The target is a bifunctional nuclease family protein from a Chloroflexota bacterium.

Target sequence: MQIPVVVESVRMNLSNGQRVVILKDNKLDRYLLVWVGQSESAAIALELQNEKAPRPLTCDLLKSVIEELGAKVKSVNITELTDGIFYARLNIANEKGEDLDIDSRPSDAIALAVRTNSPIYVEDDILDREAIKMPAEQDDRLDVYRDFVNSLFERGFDVEEGERRPDA

Starting binder, a minibinder of 78 residues: RHFTPWRNIWIDRDGIPREVRLFPVSADDDAVEYYGVVQENGIEKFALVAIPFASDDESAEEVNRRAFARVVAVLDAR

The two are predicted to dock like this:
């Protein structure tokens, strides 16, 4: 079952430079962490701020090519997590209205979706397995924050003075 | 000692005021760990820091002052 999500934030670990896009399922108040590269994270962050680069980024060019060919992005879907790799699909209607289903990295799919205001979906079994609960700002329960931090460590984030960080 | 989320203003090296948010993520008899975050250019930049207590009598407020100083030192080094 496809679950609608929104981009909650783009985050960067200052100790090692790792970047993550956080996707939120508003119905169940759960979050999926998707690791992305520097250029893709910056592209997503720019669009979330309603800012544009001086020259078109690769995702801007992708949008333009799709539109100039008369096609429309209907949705993007994060469909599979296998061996630590997330897979995404672009659902594009061509100029004849026929649906195309195109393989994509999640980072490229998300960057395109925010630019086209297209819905983002995640398979419910991915959210069931991988989603985490992010602490509310006013929640003072330490166990909620501990679970959040442990999820980050499972995904490669380190404590500044912790033993897991190799590059700080 | 009891730790809750809080925030403060850091003036960066360019003179720009930035809100730093601090979330306690664990605490035991010896230390508290904080998740500190600031937003810059649409990206939330964060650090996880451990703050050992200076003494058994150190208040949470004193610990939090040192936690803020530690987090901003990490932010300023970048």
């Amino acid at each position: 079952m496809q679950i609608p999500v929104v981009v909650e934030s783009v985050r960067m670990n200052l100790s090692n430079g790792q970047r993550v896009v956080i996707l939120k399922d508003n119905k169940l108040d759960r979050y999926l962490l998707v690791w992305v590269g520097q250029s893709e994270s910056a592209a997503i962050a720019l669009e979330l701020q309603n800012e544009k680069a001086p020259r078109p980024l690769t995702c801007d060019l992708l949008k333009s090519v799709i539109e100039e060919l008369g096609a429309k992005v209907k949705s993007v879907n994060i469909t599979e997590l296998t061996d630590g790799i997330f897979y995404a699909r672009l659902n594009i209607a061509n100029e004849k209205g026929e649906d195309l289903d195109i393989d994509s990295r999640p980072s490229d799919a998300i960057a395109l979706a925010v630019r086209t205001n297209s819905p983002i979906y995640v398979e419910d079994d991915i959210l069931d397995r991988e989603a985490i609960k992010m602490p509310a700002e006013q929640d003072d329960r330490l166990d909620v924050y501990r679970d959040f931090v442990n999820s980050l460590f499972e995904r490669g984030f380190d404590v500044e003075e912790g033993e897991r960080r190799p590059d700080a | 000692r009891h730790f809750t989320p809080w925030r403060n203003i850091w003036i960066d090296r360019d003179g720009i005021p930035r809100e730093v948010r601090l979330f306690p993520v664990s605490a035991d008899d010896d230390a508290v760990e904080y998740y500190g975050v600031v937003q810059e250019n649409g990206i939330e930049k964060f650090a996880l820091v451990a703050i050992p207590f200076a003494s058994d009598d150190e208040s949470a407020e004193e610990v939090n002052r040192r936690a803020f100083a530690r987090v901003v030192a990490v932010l300023d080094a970048r």

All structures and binding effects described here are computed, and none is measured.

## Trial 1: F46Y

Each trial is compared with the baseline, the best design so far, which at first is the starting binder. F46Y changes a residue in the binder's fourth strand. The phenylalanine lies against target R11, M12, N13 and F157, and its backbone hydrogen-bonds to M12 and L14.

F46Y leaves the design a stronger predicted binder and enters the baseline. The tyrosine keeps the backbone bonds and the contacts with R11 to N13, trades F157 for L152 and F153, and hydrogen-bonds to the backbone of L152. Binder A47 also gains contact with target L14. The added hydroxyl probably helps the ring tie the target's strand to a nearby helix.

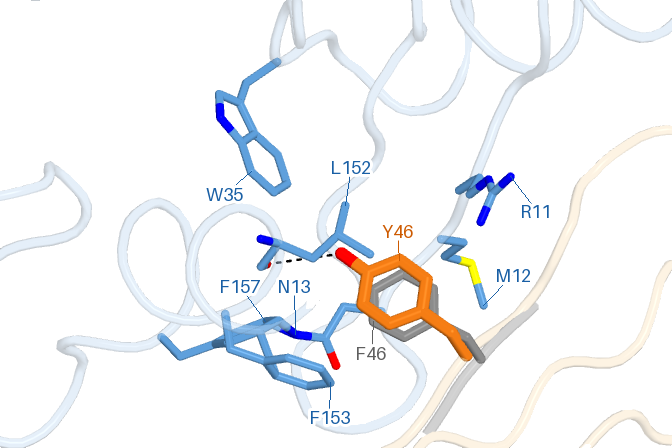
F46Y near target R11, M12, N13, L152 and F153, with the old side chain gray, the new one orange and target residues blue. Throughout, dashed lines are the polar contacts of just the one model drawn; the description keeps to bonds found in a majority of the models.

## Trial 2: V25E

V25E falls in the binder's second strand, where the valine rests against Y145 and V149 of a target helix.

The substitution greatly reduces predicted affinity for the target and is discarded. The variant cannot be placed reliably, so its contacts are unknown. A plausible cause is that glutamate must shed water to enter this nonpolar patch and gains little in return.

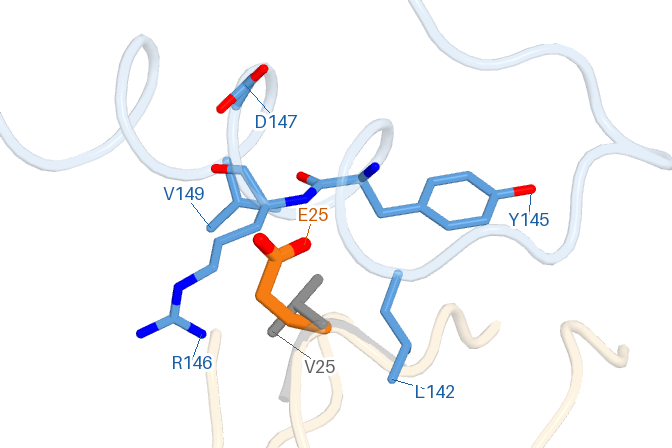
V25E, overlaid on the baseline pose, near target L142, Y145, R146 and V149.

## Trial 3: F23S and A47K

This trial pairs F23S, in the second strand, with A47K, in the fourth. Binder F23 touches target E137 and Y145, while A47 touches L14.

Given both replacements, predicted binding drops steeply, and neither is kept. No dependable pose emerges. Serine removes most of a hydrophobic side chain and lysine puts a charge beside a leucine, so either or both could be responsible.

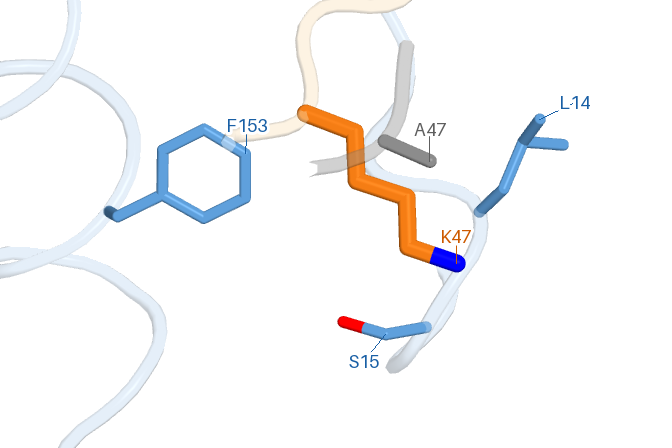
A47K, overlaid on the baseline pose, near target L14, S15 and F153.

## Trial 4: F23M

F23M on its own replaces the binder ring that meets target E137 and Y145.

After F23M, the binder likely binds about as before, and the baseline retains F23. Methionine still reaches Y145 but not E137, and binder P5 loses contact with Y145. A sizeable nonpolar side chain seems to be enough here, whether aromatic or not.

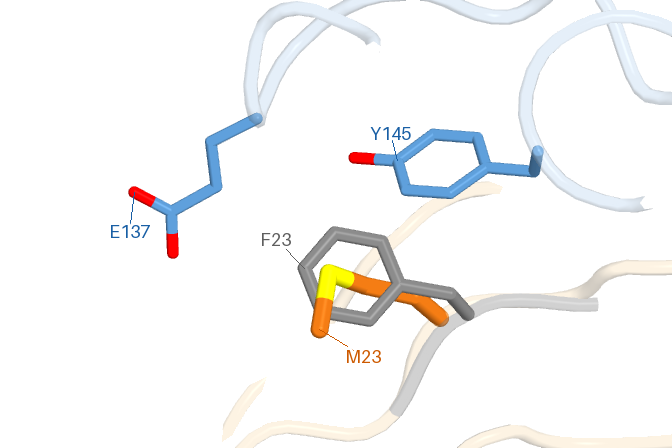
F23M beside target E137 and Y145.

## Trial 5: R21F

R21F lies in the binder's second strand, where the arginine forms a salt bridge with target E137.

The complex with the R21F variant is predicted to be less tight than the baseline, so the arginine stays. Phenylalanine finds no lasting partner on the target. Binder Y35 also loses target F148, and A47 loses L14. The likely cost is giving up a charge pair without gaining any packing.

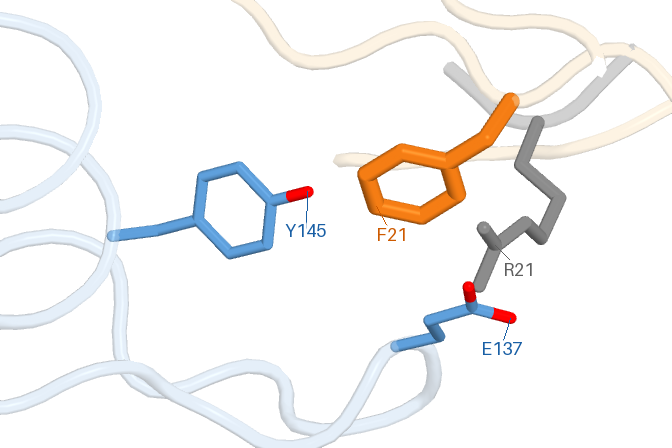
R21F with target E137 and Y145.

## Trial 6: E33Y

E33Y is in the binder's third strand, at a glutamate that only grazes target R146.

Our model estimates that E33Y diminishes binding, and it is set aside. The tyrosine makes no persistent target contact. Elsewhere, binder P5 loses target Y145, and Y46 loses its hydrogen bond to the L152 backbone. The effect may be indirect, although the contacts do not show how it spreads.

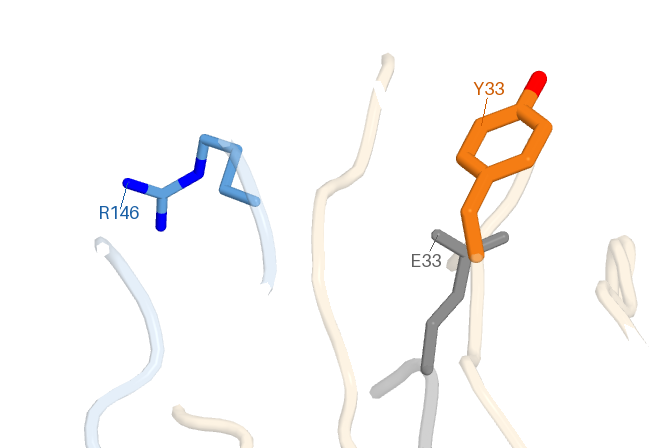
E33Y near target R146.

## Trial 7: Y35M

Y35M also sits in the third strand. The binder's tyrosine hydrogen-bonds to target R11 and nestles against F148, V149 and L152.

Y35M leaves the design a weaker predicted binder, and the baseline is unchanged. Methionine preserves the hydrophobic contacts but cannot maintain the bond to R11. That suggests the hydroxyl matters, though the rigid ring may contribute too.

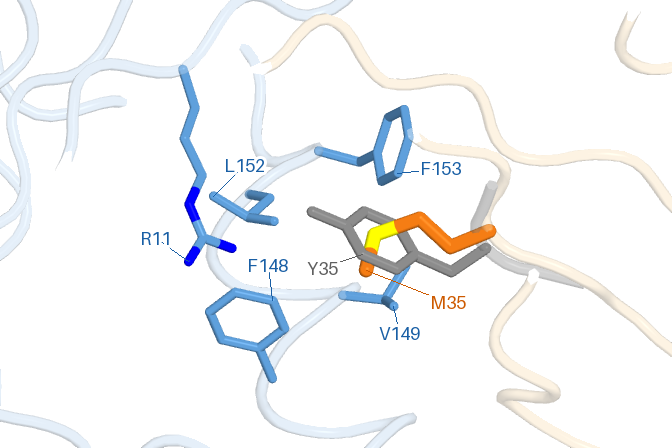
Y35M among target R11, F148, V149, L152 and F153.

## Trial 8: V25E and L75Y

Here V25E is combined with L75Y. Binder V25 contacts target Y145 and V149, and L75, in the binder's helix, contacts L14.

The double substitution sharply reduces predicted affinity and is rejected. The variant has no trustworthy placement on the target. Because V25E does the same alone, this trial tells us little about tyrosine at position 75.

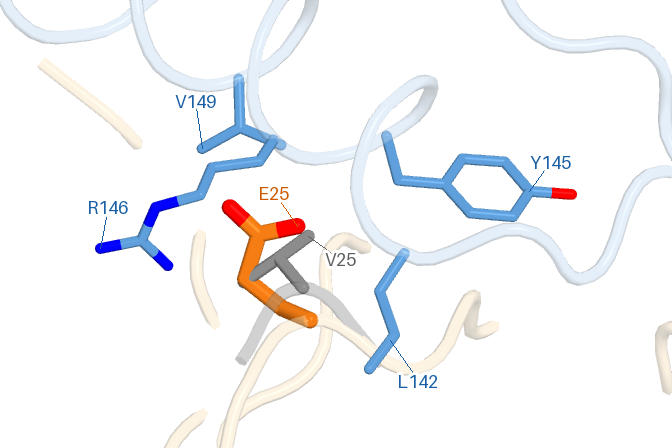
V25E, overlaid on the baseline pose, beside target L142, Y145, R146 and V149.

## Trial 9: K45L

K45L is in the binder's fourth strand, where the lysine lies along target M12 and L14.

Given K45L, predicted binding rises greatly, and this variant becomes the baseline. Leucine touches the same residues. Both are nonpolar, so a branched hydrocarbon probably suits them better than a flexible chain ending in a charge. The gain comes even though binder R7 loses its salt bridge to target E137 and I43 loses contact with M12.

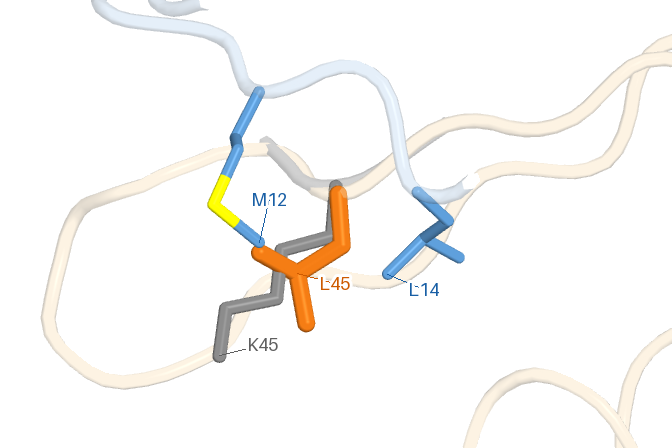
K45L against target M12 and L14.

## Trial 10: Y46K

Y46K replaces the binder tyrosine that spans target R11 to N13, L152 and F153. Its backbone pairs with M12 and L14, and its hydroxyl bonds to the L152 backbone.

After Y46K, the binder likely binds far more loosely, so Y46 remains. The prediction settles on no reliable pose. Lysine lacks the ring's broad surface and would bring a positive charge near R11 and the hydrophobic helix face, which may explain the loss.

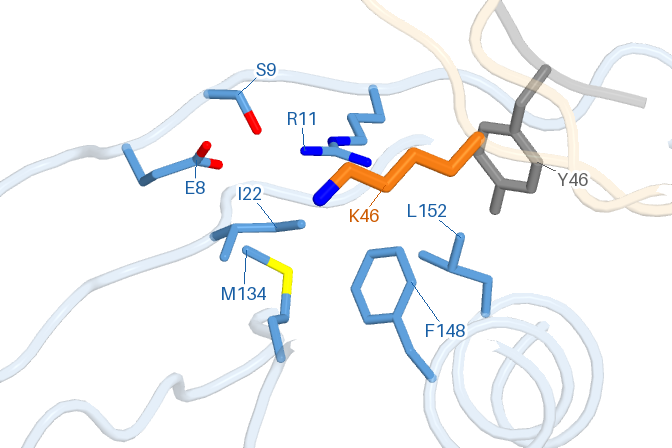
Y46K, overlaid on the baseline pose, with target residues including S9, R11, F148 and L152.

## Trial 11: Y46L

Y46L puts a nonpolar side chain at the same binder position, in place of the tyrosine linking target R11 to N13 with L152 and F153.

The complex with the Y46L variant is computed to be much less tight than the baseline, and the replacement is dropped. Leucine keeps the backbone pairing and touches R11, M12 and L152, but loses N13, F153 and the hydrogen bond to L152. Binder A47 and L75 both lose target L14, while F23 gains E137 and Y35 gains F153. Hydrophobicity alone appears insufficient without tyrosine's reach and polar tip.

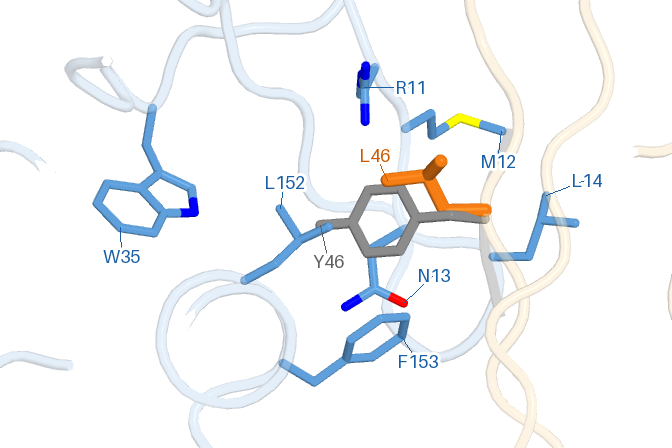
Y46L among target R11, M12, N13, L14, L152 and F153.

## Trial 12: A31V and E33M

A31V and E33M both lie in the binder's third strand. Neither original residue has a stable target contact in the current baseline.

Our model estimates that the pair greatly diminishes binding, and neither is adopted. The new side chains make no stable contact either, yet the binder shifts on the target. Binder Y35 loses target L152, and Y46 loses both F153 and its bond to the L152 backbone. These losses probably matter, but the contacts do not reveal which replacement causes the shift.

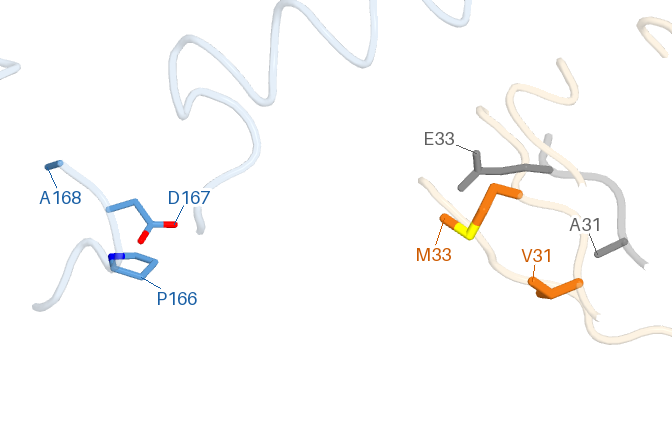
E33M and A31V with target P166, D167 and A168.

## Trial 13: N41S and L75I

This trial joins N41S, in a binder loop, with L75I, in the helix. N41 brushes target A45 and Q49, and L75 sits against L14.

Together they leave the design a much weaker predicted binder, and both are discarded. S41 makes a hydrogen bond to Q49 involving the backbone, while I75 only skims L14. Isoleucine branches closer to the backbone and may cover L14 less well, but the effects of the two replacements cannot be separated.

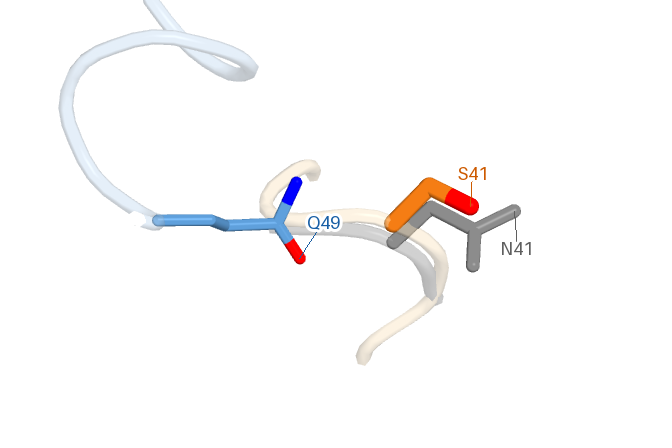
N41S beside target Q49.

## Trial 14: E44L and L48R

E44L and L48R are both in the binder's fourth strand. E44 pairs its backbone with target V10 and M12, and lies against R11, forming a salt bridge. L48 touches V149 and F153.

The double substitution enhances predicted affinity, and both replacements enter the baseline. L44 keeps the backbone pairing and the R11 contact, without the salt bridge. R48 gives up V149, retains F153 and hydrogen-bonds to N150, while binder P24 loses target L142. Leucine may suit the hydrocarbon stem of R11, and arginine can combine packing with a polar bond, but neither can be credited alone.

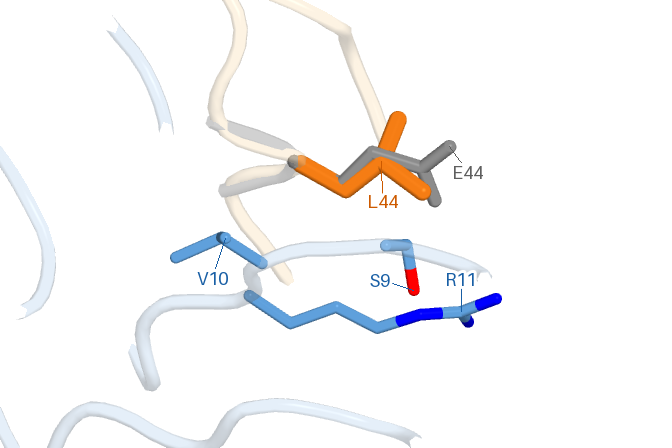
E44L beside target S9, V10 and R11.

## Trial 15: Y35L and A47L

Y35L and A47L place leucines in the third and fourth strands. Binder Y35 bonds to target R11 and touches F148, V149 and L152, while A47 touches L14.

Given this pair, predicted binding drops sharply, and the baseline stands. L35 contacts only V149 and F153, L47 still meets L14, and binder V25 loses target Y145. Losing the R11 bond echoes Y35M and is a plausible cause, although the larger residue at 47 may add to the cost.

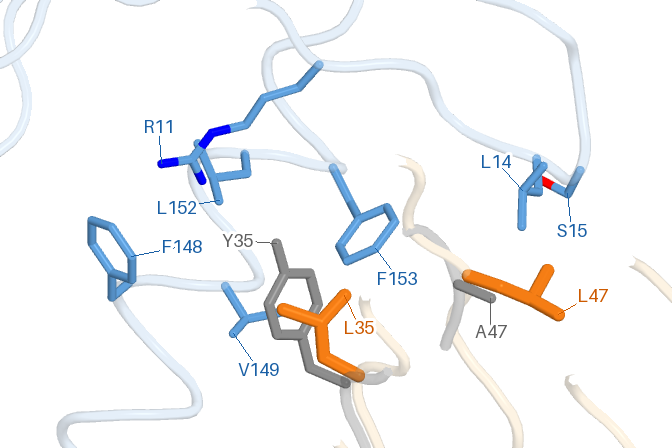
Y35L and A47L near target R11, L14, F148, V149, L152 and F153.

## Trial 16: Y46W and R48Q

Y46W and R48Q both alter the fourth strand. Binder Y46 touches target R11 to N13, L152 and F153, and bonds to the L152 backbone. R48 touches F153 and bonds to N150.

After these replacements, the binder likely binds far more loosely, and neither is retained. Tryptophan keeps the backbone pairing and most of the packing but loses L152 entirely. Glutamine keeps F153 without the N150 bond. New contacts from binder P5 to target D140 and from P24 to L142 evidently do not compensate. Either lost hydrogen bond could contribute.

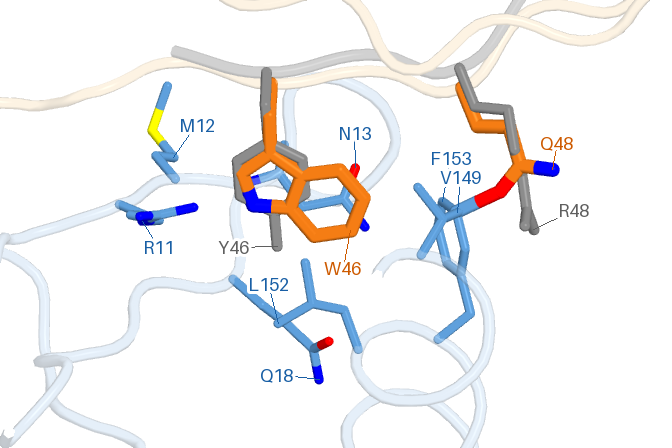
Y46W and R48Q near target R11, M12, N13, V149, L152 and F153.

## What the target wants

The best design carries E44L, K45L, F46Y and L48R. It has a confidently modelled interface and is predicted to bind far better than the starting binder.

Final sequence: RHFTPWRNIWIDRDGIPREVRLFPVSADDDAVEYYGVVQENGILLYARVAIPFASDDESAEEVNRRAFARVVAVLDAR

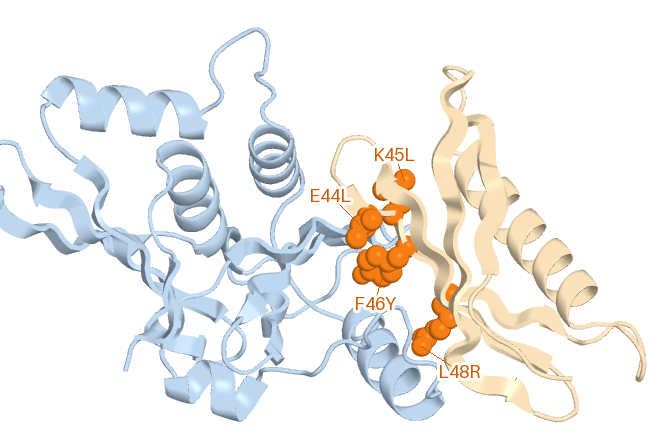
The final complex, with the target pale blue, the binder pale orange and the side chains that differ from the start as orange spheres.

The predictions favor a binder strand that pairs through the backbone of positions 44 and 46 with target V10, M12 and L14. Leucine at 45, covering M12 and L14, gives the largest predicted gain from a single replacement. Binder A47, V74 and L75 also surround L14, while I43 meets V10, R11 and A45.

Tyrosine is favored at both 35 and 46, apparently because it packs against the target helix while hydrogen-bonding to R11 or the L152 backbone, respectively. Target Y145 and V149 seem to want nonpolar partners: valine at binder position 25, and phenylalanine or methionine at 23. Leucine at 44 and arginine at 48 are supported as a pair.

The predictions argue against glutamate at 25, lysine or leucine at 46, and removing the tyrosine at 35. They also disfavor the hydrophobic or aromatic replacements tried at 21, 31 and 33, which add no lasting target contact and come with losses elsewhere in the interface.